User: The target is a CC-NBS-LRR class disease resistance protein from almond, Prunus dulcis, or possibly one domain of it.

Target sequence: MANLAKLEFAALDLSGDNYLSWVLDAKIHLRANGLGQTIVDENDASPEENAKAMIFLRRHIHEALKSEYVVVDEPLVLWKALGERYDHQRTVTLPRARYE

Starting nanobody: QVKLEESGGGSVQAGGSLRLSCAASGHTYGILLMGWFRQVPGKEREGVARIYTSYGTTWYADSVRDRFTISQDNAKNTVYLQMNSLKLEDTAIYYCTLWEIDLPGGTILGDVWGQGTQVTVSS

The predicted pose of the binder on its target:
């Protein structure tokens, strides 16, 4: 079987163009699975919860980013590193839809 | 406090259709994102479809794209999930969700979950 990970939403682009949309999608999916605390400061997440969040986050970032952060094993550390890299360079853009 | 009332669901043969509905009541602040997650026992919950009710912007999981359609009736604060061409792998408990979001910061202010509705697809 090809080991392509199934994505819940678009992976974080290397450019960071989708960073803010990616942040929202990641927060929603982590929180939906009881893992929202893993990316919050001063959390008490268990090693199992951290491992699940790491697997999820790694699946949703560009391959080059996976390689760059390969030694990071805590979701909060990865989360903050990505924020430091991309947060100050973007604005949120939602797809436009017809007014209802 | 926001409440969600779910309806729809049930059993259907593969290739069939079902329509889920979810009505929200109560006061909210911020932008509302409503939709469904689903869960097969023993697996993680996965997102199915979502809609920003103020903007009409939608999102779909790749596994359901082109088969499922999410829509809304703002007069009734209700969202609908039309599920067509159902497959065995669509069998799951479907949870209506409502997410209160503060844009542009992307902060989740709160989330509400329905009780869950069983959808069973048989061959």
């Amino acid at each position: 079987m090809a080991n392509l990970a199934k994505l819940e939403f678009a992976a974080l682009d290397l450019s960071g163009d989708n960073y803010l949309s990616w942040v929202l999608d990641a927060k929603i999916h982590l929180r939906a699975n009881g893992l929202g605390q893993t990316i919050v400061d001063e959390n008490d997440a268990s090693p199992e919860e951290n491992a699940k969040a790491m697997i999820f986050l790694r699946r949703h970032i560009h391959e080059a980013l996976k390689s760059e952060y390969v030694v990071v094993d805590e979701p909060l550390v990865l989360w903050k590193a990505l924020g430091e890299r991309y947060d100050h360079q973007r604005t949120v853009t939602l797809p436009r839809a017809r007014y209802e | 406090q926001v409440k969600l009332e779910e309806s729809g669901g049930g059993s259907v043969q593969a290739g069939g259709s079902l329509r889920l509905s979810c009505a929200a009541s109560g006061h909210t602040y911020g932008i509302l994102l409503m939709g469904w997650f689903r869960q097969v026992p023993g697996k993680e919950r996965e997102g199915v479809a979502r809609i920003y009710t103020s903007y009409g912007t939608t999102w779909y999981a790749d596994s359901v794209r082109d088969r499922f359609t999410i829509s809304q009736d703002n007069a009734k604060n209700t969202v609908y999930l039309q599920m067509n061409s159902l497959k065995l792998e669509d069998t799951a408990i479907y949870y209506c969700t409502l997410w209160e979001i503060d844009l542009p910061g992307g902060t989740i202010l709160g989330d509400v979950w329905g009780q869950g509705t069983q959808v069973t697809v048989s061959s």

Where does the nanobody sit?

Advisor: Mainly on the target helix bearing Leu24, Asp25, Lys27, Ile28, His29, Arg31 and Ala32, a mix of hydrophobic and charged residues. It also reaches the regions around target Glu8 and Pro95. Numbering is sequential along each chain. Every structure and outcome here reflects a computed picture of the interface, not a measurement.

User: What does Tyr52→Asn + Ile101→Val + Ile108→Gly in the nanobody do to binding?

Advisor: It weakens predicted binding, so the starting design remains the current lead. In the binder's CDR3 loop, Ile108 rests against target Lys27, Ile28 and Arg31, and Ile101 against target Leu24, while Tyr52 in CDR2 makes only glancing contact. With all three shortened, no reliable pose emerges. Lost hydrophobic surface is a plausible cause.

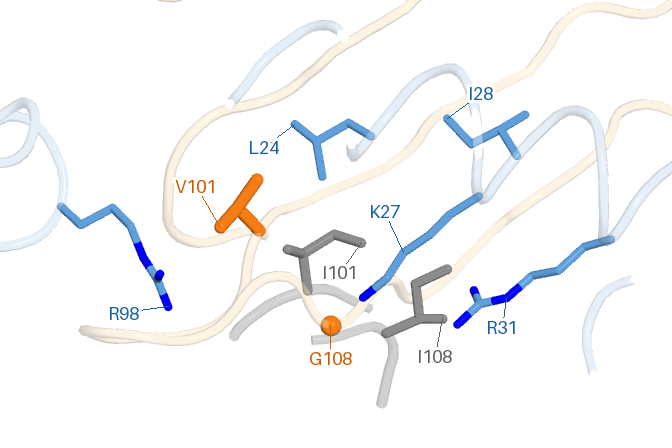
Ile108→Gly and Ile101→Val, with old side chains gray, new ones orange, and target residues including Leu24, Lys27, Ile28 and Arg31 blue. Only one of the repeated predictions is pictured each time, with dashes for its possible hydrogen bonds; only those that persist from model to model count as bonds in the text.

User: Would Ile31→Asp + Trp99→Phe make the binder better?

Advisor: Probably not; it looks worse in the prediction and cannot be placed with confidence. Binder Ile31 in CDR1 has no stable contact to lose, whereas Trp99 in CDR3 covers target Ile28, Arg31 and Ala32. That makes the smaller ring the likelier culprit.

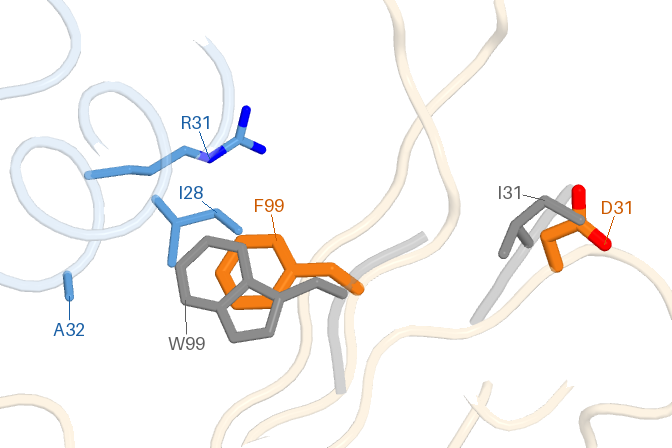
Trp99→Phe and Ile31→Asp, overlaid on the earlier pose, with target Ile28, Arg31 and Ala32.

User: Does Ile31→Asp + Gly105→Leu + Thr107→Asp favour or disfavour binding?

Advisor: It favours predicted binding, and this design becomes the current lead. In CDR3, Thr107 only grazes target Lys27, but the negatively charged Asp107 forms a salt bridge with it. Binder Leu105 adds a light touch on target Arg90, and position 31 still has no stable contact. The salt bridge is the likeliest explanation, though this design does not isolate it.

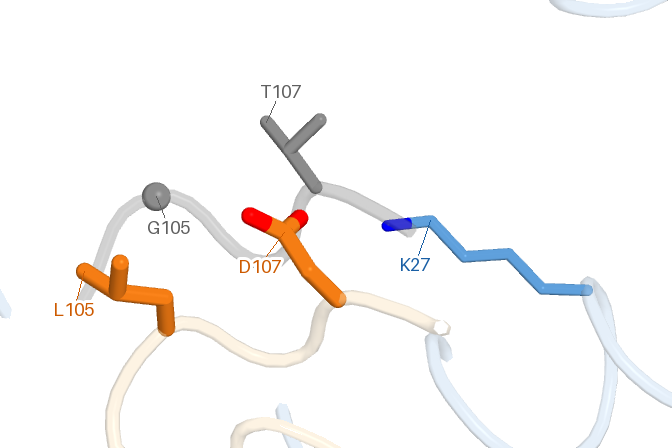
Thr107→Asp and Gly105→Leu, with target Lys27.

User: Does Arg50→Lys + Tyr52→Ser + Ile108→Ala hold the target more firmly than the current lead does?

Advisor: No, far less firmly by prediction, with no dependable pose. Binder Arg50 in CDR2 forms a salt bridge with target Asp25 and a hydrogen bond with target His29. Lysine keeps the charge but lacks arginine's broad hydrogen-bonding tip. The design also removes the lightly touching Tyr52 ring and most of the Ile108 side chain lying on the helix, so several losses may add up.

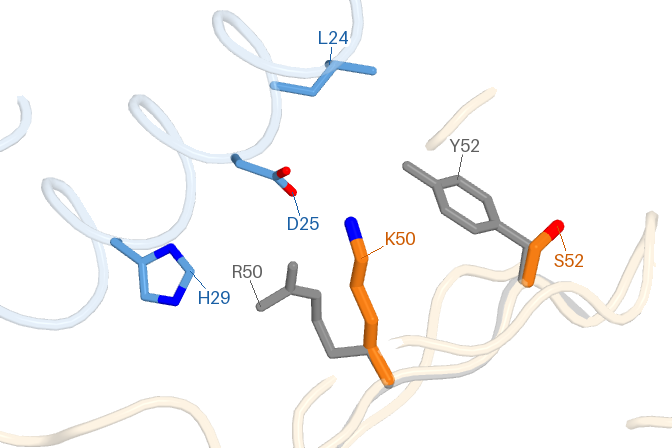
Arg50→Lys and Tyr52→Ser, overlaid on the earlier pose, with target Leu24, Asp25 and His29.

User: Would you keep Arg50→Tyr + Asp107→Arg + Ile108→Thr or drop it?

Advisor: Drop it; predicted binding suffers badly, and no convincing complex appears. The binder gives up the charges that pair with target Asp25 and Lys27, and Arg107 could repel that lysine. Threonine also puts a hydroxyl where Ile108 offers hydrophobic packing. Any of these could contribute.

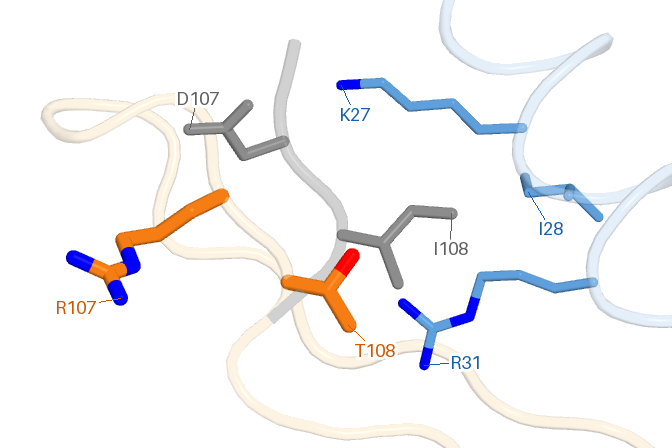
Ile108→Thr and Asp107→Arg, overlaid on the earlier pose, with target Lys27, Ile28 and Arg31.

User: What verdict would you give Pro104→Ala?

Advisor: Favourable; predicted binding goes up, and Ala104 joins the current lead. Proline and alanine both just brush target Arg90, so the contacts do not explain the gain. The pose shifts, and removing proline's backbone constraint may let CDR3 settle more comfortably.

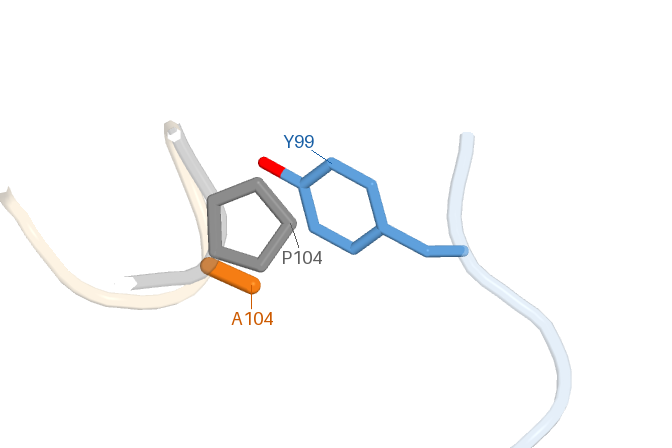
Pro104→Ala, with target Tyr99.

User: What does Tyr55→Asp do to binding?

Advisor: Nothing notable; predicted binding holds steady, and the replacement is not kept. Binder Tyr55 in CDR2 has no stable contact here, and aspartate only skims target Ala5. The pose shifts and binder Leu103 meets target Leu4, without a net benefit.

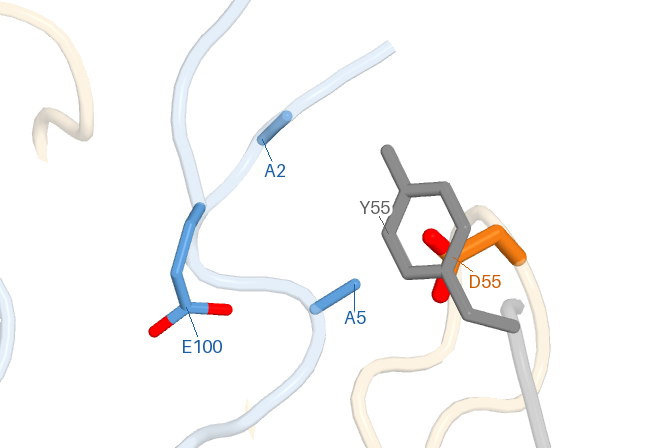
Tyr55→Asp, with target Ala2, Ala5 and Glu100.

User: Would Asp107→Thr make the binder better?

Advisor: Probably not; the prediction is worse, so Asp107 stays. The salt bridge gives way to faint contacts with target Leu24 and Lys27, and the pose moves. Because this reverses just one of the three earlier replacements, it shows that aspartate contributes in its own right, most likely through its charge.

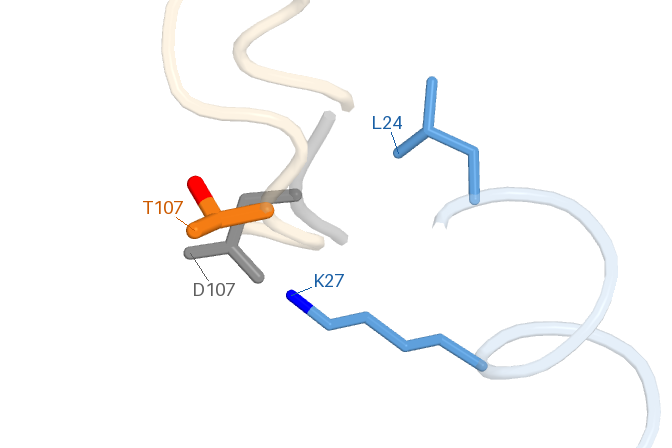
Asp107→Thr, with target Leu24 and Lys27.

User: Does Ile101→Arg favour or disfavour binding?

Advisor: It strongly disfavours predicted binding. Binder Ile101 nestles against target Leu24, whereas the arginine design has no trustworthy placement. A long, charged side chain probably suits this hydrophobic spot poorly, since burying a charge without a partner is costly.

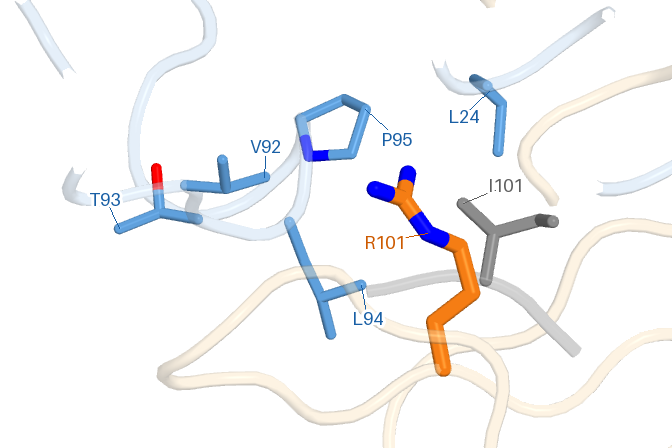
Ile101→Arg, with target Leu24 and Val92 through Pro95.

User: I'm curious whether Leu33→Val leaves the target bound more firmly than the current lead does.

Advisor: No, about as firmly in the prediction, so it is not adopted. Either side chain at this CDR1 position only grazes target Ile28. In the shifted pose, binder Tyr52 and the Ala104 backbone hydrogen-bond to target Asp25 and Arg90 respectively, and binder Leu103 leans on target Leu94. Extra contacts need not make a better design.

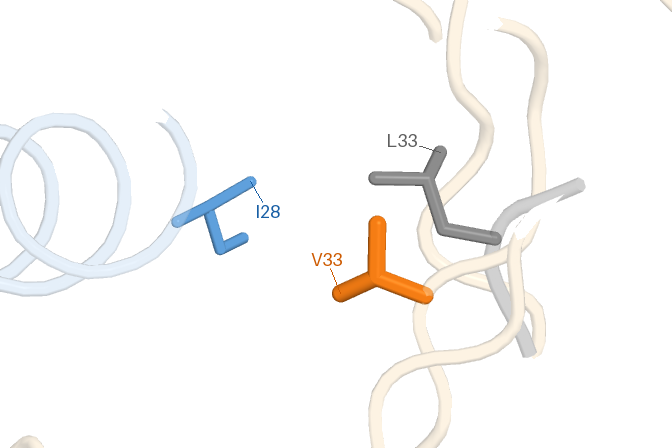
Leu33→Val, with target Ile28.

User: Would you keep Tyr55→Leu + Gly106→Arg or drop it?

Advisor: Either way; predicted binding hardly moves, and the current lead stands. Binder position 55 still lacks a stable contact. In a shifted pose, Arg106 retains glycine's backbone hydrogen bond to target Lys27, lies against target Leu20, and adds a salt bridge to target Asp87 and a hydrogen bond to target Gln89. The cost of immobilising and desolvating arginine may cancel those gains.

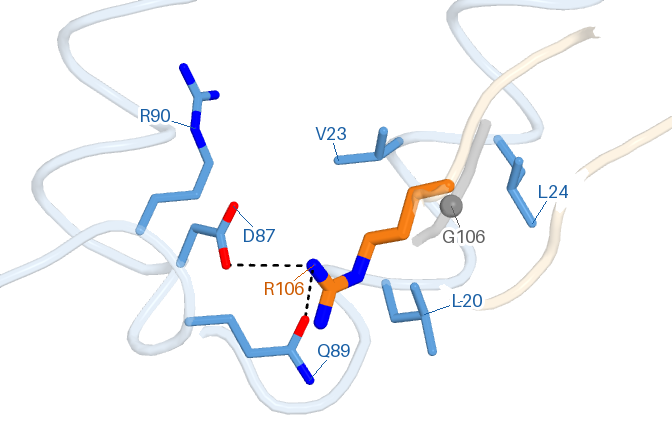
Gly106→Arg, with target residues including Leu20, Asp87 and Gln89.

User: What verdict would you give Arg50→Gly + Trp99→Arg?

Advisor: Unfavourable; predicted binding drops sharply, and the pose becomes uncertain. Glycine removes the binder side chain that engages target Asp25 and His29. Arginine replaces the ring lying on target Ile28 and Arg31, potentially putting like charges together. Either replacement could be damaging.

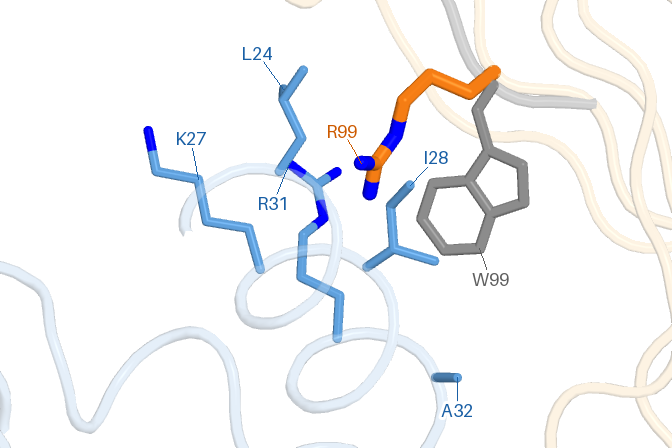
Trp99→Arg, overlaid on the earlier pose, with target residues including Ile28, Arg31 and Ala32.

User: What does Leu33→Val + Tyr52→Phe do to binding?

Advisor: It strengthens predicted binding, and both replacements enter the current lead. Binder Val33 now sits snugly against target Ile28, which leucine only grazes. Phe52 keeps tyrosine's light touch on target Leu24 and also brushes target Asp25. As the pose shifts, binder Glu46 and Trp59 gain packing against target Glu8 and Ala10 respectively, and binder Asp62 forms a backbone-to-backbone hydrogen bond with target Leu7.

Since Val33 alone is neutral, removing the tyrosine hydroxyl appears to matter, perhaps by letting the nanobody reseat. Whether Phe52 helps without Val33 is unknown.

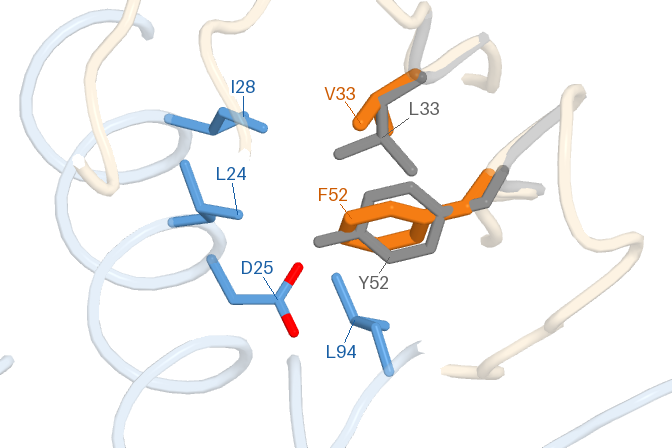
Tyr52→Phe and Leu33→Val, with the old binder overlaid on the new pose beside target Leu24, Asp25, Ile28 and Leu94.

User: Would Phe52→Tyr + Gly106→Ala make the binder better?

Advisor: Probably not; modelled binding looks worse. Binder Tyr52 gains a hydrogen bond to target Asp25, and Ala106 keeps the backbone bond to target Lys27 while meeting target Leu20, Val23 and Leu24. However, binder Val33 loses its packing against target Ile28, and binder Glu46 and Gly47 lose their hold on target Glu8. Position 106 tolerates arginine in an earlier design, so suspicion falls on the restored hydroxyl, though alanine is not cleared.

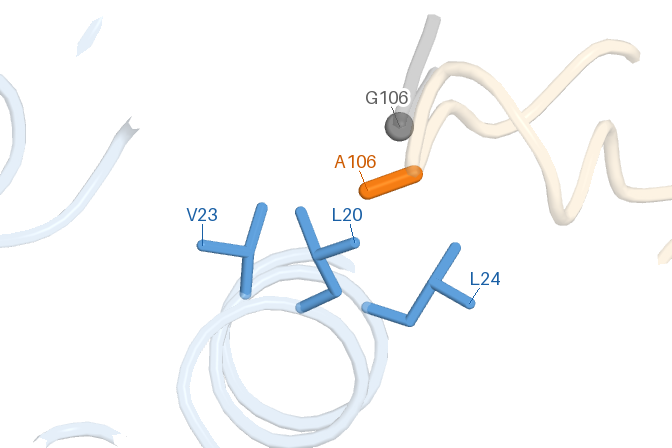
Gly106→Ala, with target Leu20, Val23 and Leu24.

User: Does Asp107→Trp favour or disfavour binding?

Advisor: It heavily disfavours predicted binding, leaving no credible pose. Tryptophan cannot replace the salt bridge to target Lys27. Threonine also lacks the charge yet does less harm in an earlier design, which suggests that bulk adds a further penalty.

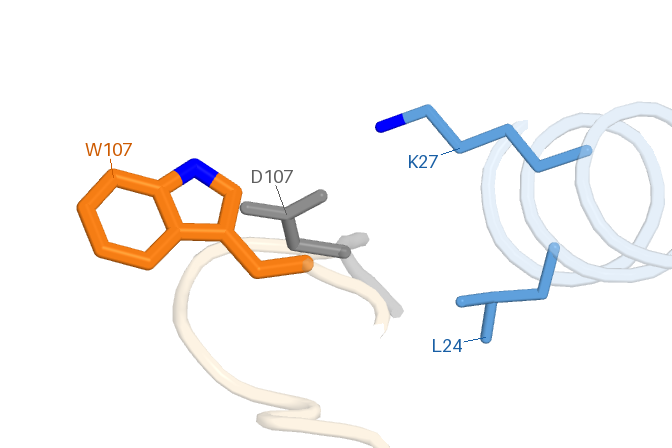
Asp107→Trp, overlaid on the earlier pose, with target Leu24 and Lys27.

User: Does Trp99→Leu + Asp107→Thr hold the target more firmly than the current lead does?

Advisor: No, it is expected to bind far less firmly, and its placement is unresolved. Leucine offers less surface than Trp99 spreads over target Ile28, Arg31 and Ala32, and threonine forfeits the charge pairing with target Lys27. Thr107 is already unfavourable alone, and losing the ring probably compounds that.

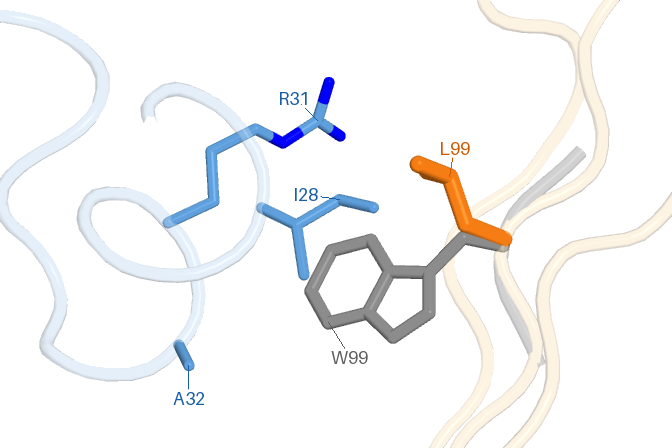
Trp99→Leu, overlaid on the earlier pose, with target Ile28, Arg31 and Ala32.

User: Would you keep Arg50→Phe + Thr57→Ala + Ala104→Val or drop it?

Advisor: Drop it; computed binding suffers greatly, with no reliable arrangement of the pair. Binder Thr57 and Ala104 only skim target Ala97 and Arg90 respectively, whereas binder Arg50 makes the salt bridge to target Asp25. Facing that acid with an uncharged ring is the likeliest problem, although the other replacements may contribute.

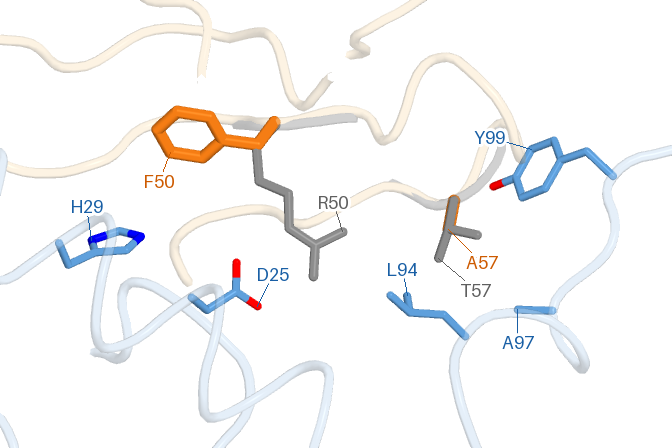
Thr57→Ala and Arg50→Phe, overlaid on the earlier pose, with target residues including Asp25, His29 and Ala97.

User: What verdict would you give Tyr55→Ser + Trp99→Phe?

Advisor: Unfavourable; predicted binding goes down a long way. Binder Trp99 spans target Ile28, Arg31 and Ala32, but phenylalanine reaches only Ile28. Binder Tyr55 rests on target Pro95 in the current lead, a contact serine loses.

The pose shifts too. Binder Arg50 gains a hydrogen bond to target His29 and binder Asp111 settles against target Arg31, but binder Val33, Glu46 and Trp59 lose packing against target Ile28, Glu8 and Ala10 respectively. Shrinking both aromatic side chains may unsettle the wider interface.

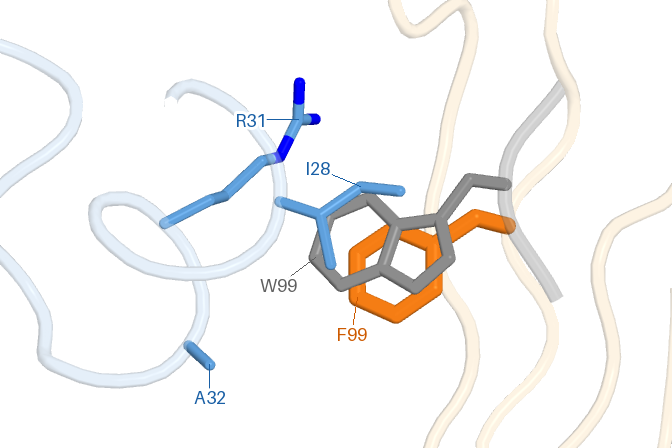
Trp99→Phe, with target Ile28, Arg31 and Ala32.

User: Which design is best overall?

Advisor: The one carrying Ile31→Asp + Leu33→Val + Tyr52→Phe + Pro104→Ala + Gly105→Leu + Thr107→Asp. It is predicted to bind far better than the start, with moderate confidence in its interface.

Its sequence: QVKLEESGGGSVQAGGSLRLSCAASGHTYGDLVMGWFRQVPGKEREGVARIFTSYGTTWYADSVRDRFTISQDNAKNTVYLQMNSLKLEDTAIYYCTLWEIDLALGDILGDVWGQGTQVTVSS

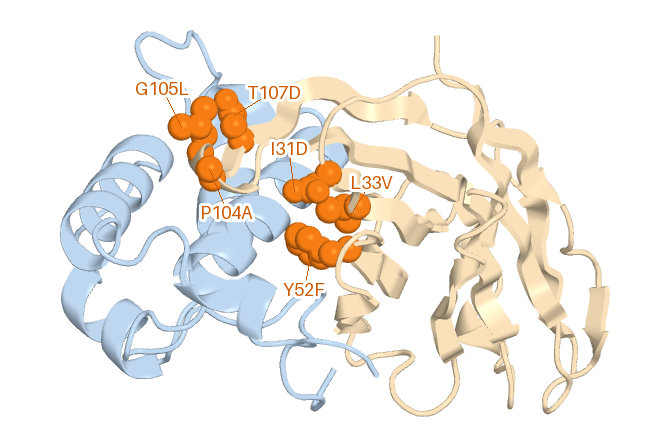
The whole final complex, with the target pale blue, the binder pale orange and side chains that differ from the start as orange spheres.

User: What does this target want from a binder?

Advisor: The predictions favour hydrophobic cover over its helix, flanked by complementary charges. Binder Trp99 and Ile108 cover the area around target Ile28, and binder Ile101 meets target Leu24. Binder Arg50, Asp107 and Asp111 pair with target Asp25, Lys27 and Arg31 respectively. Single replacements support Ile101 and Asp107 directly, while the case for Arg50, Trp99 and Ile108 rests on combined changes. Asp111 and the framework residues around target Ala32, namely Phe37, Arg45 and Trp113, are never varied.

The predictions also favour subtle adjustments of fit in the binder: alanine over proline at 104, and Phe52 together with Val33. They argue against shrinking the central hydrophobic side chains, replacing Arg50, putting arginine at 101 or giving up the acid at 107. Added contacts at the edges do not reliably improve modelled binding, so each is best judged by what happens to the whole interface.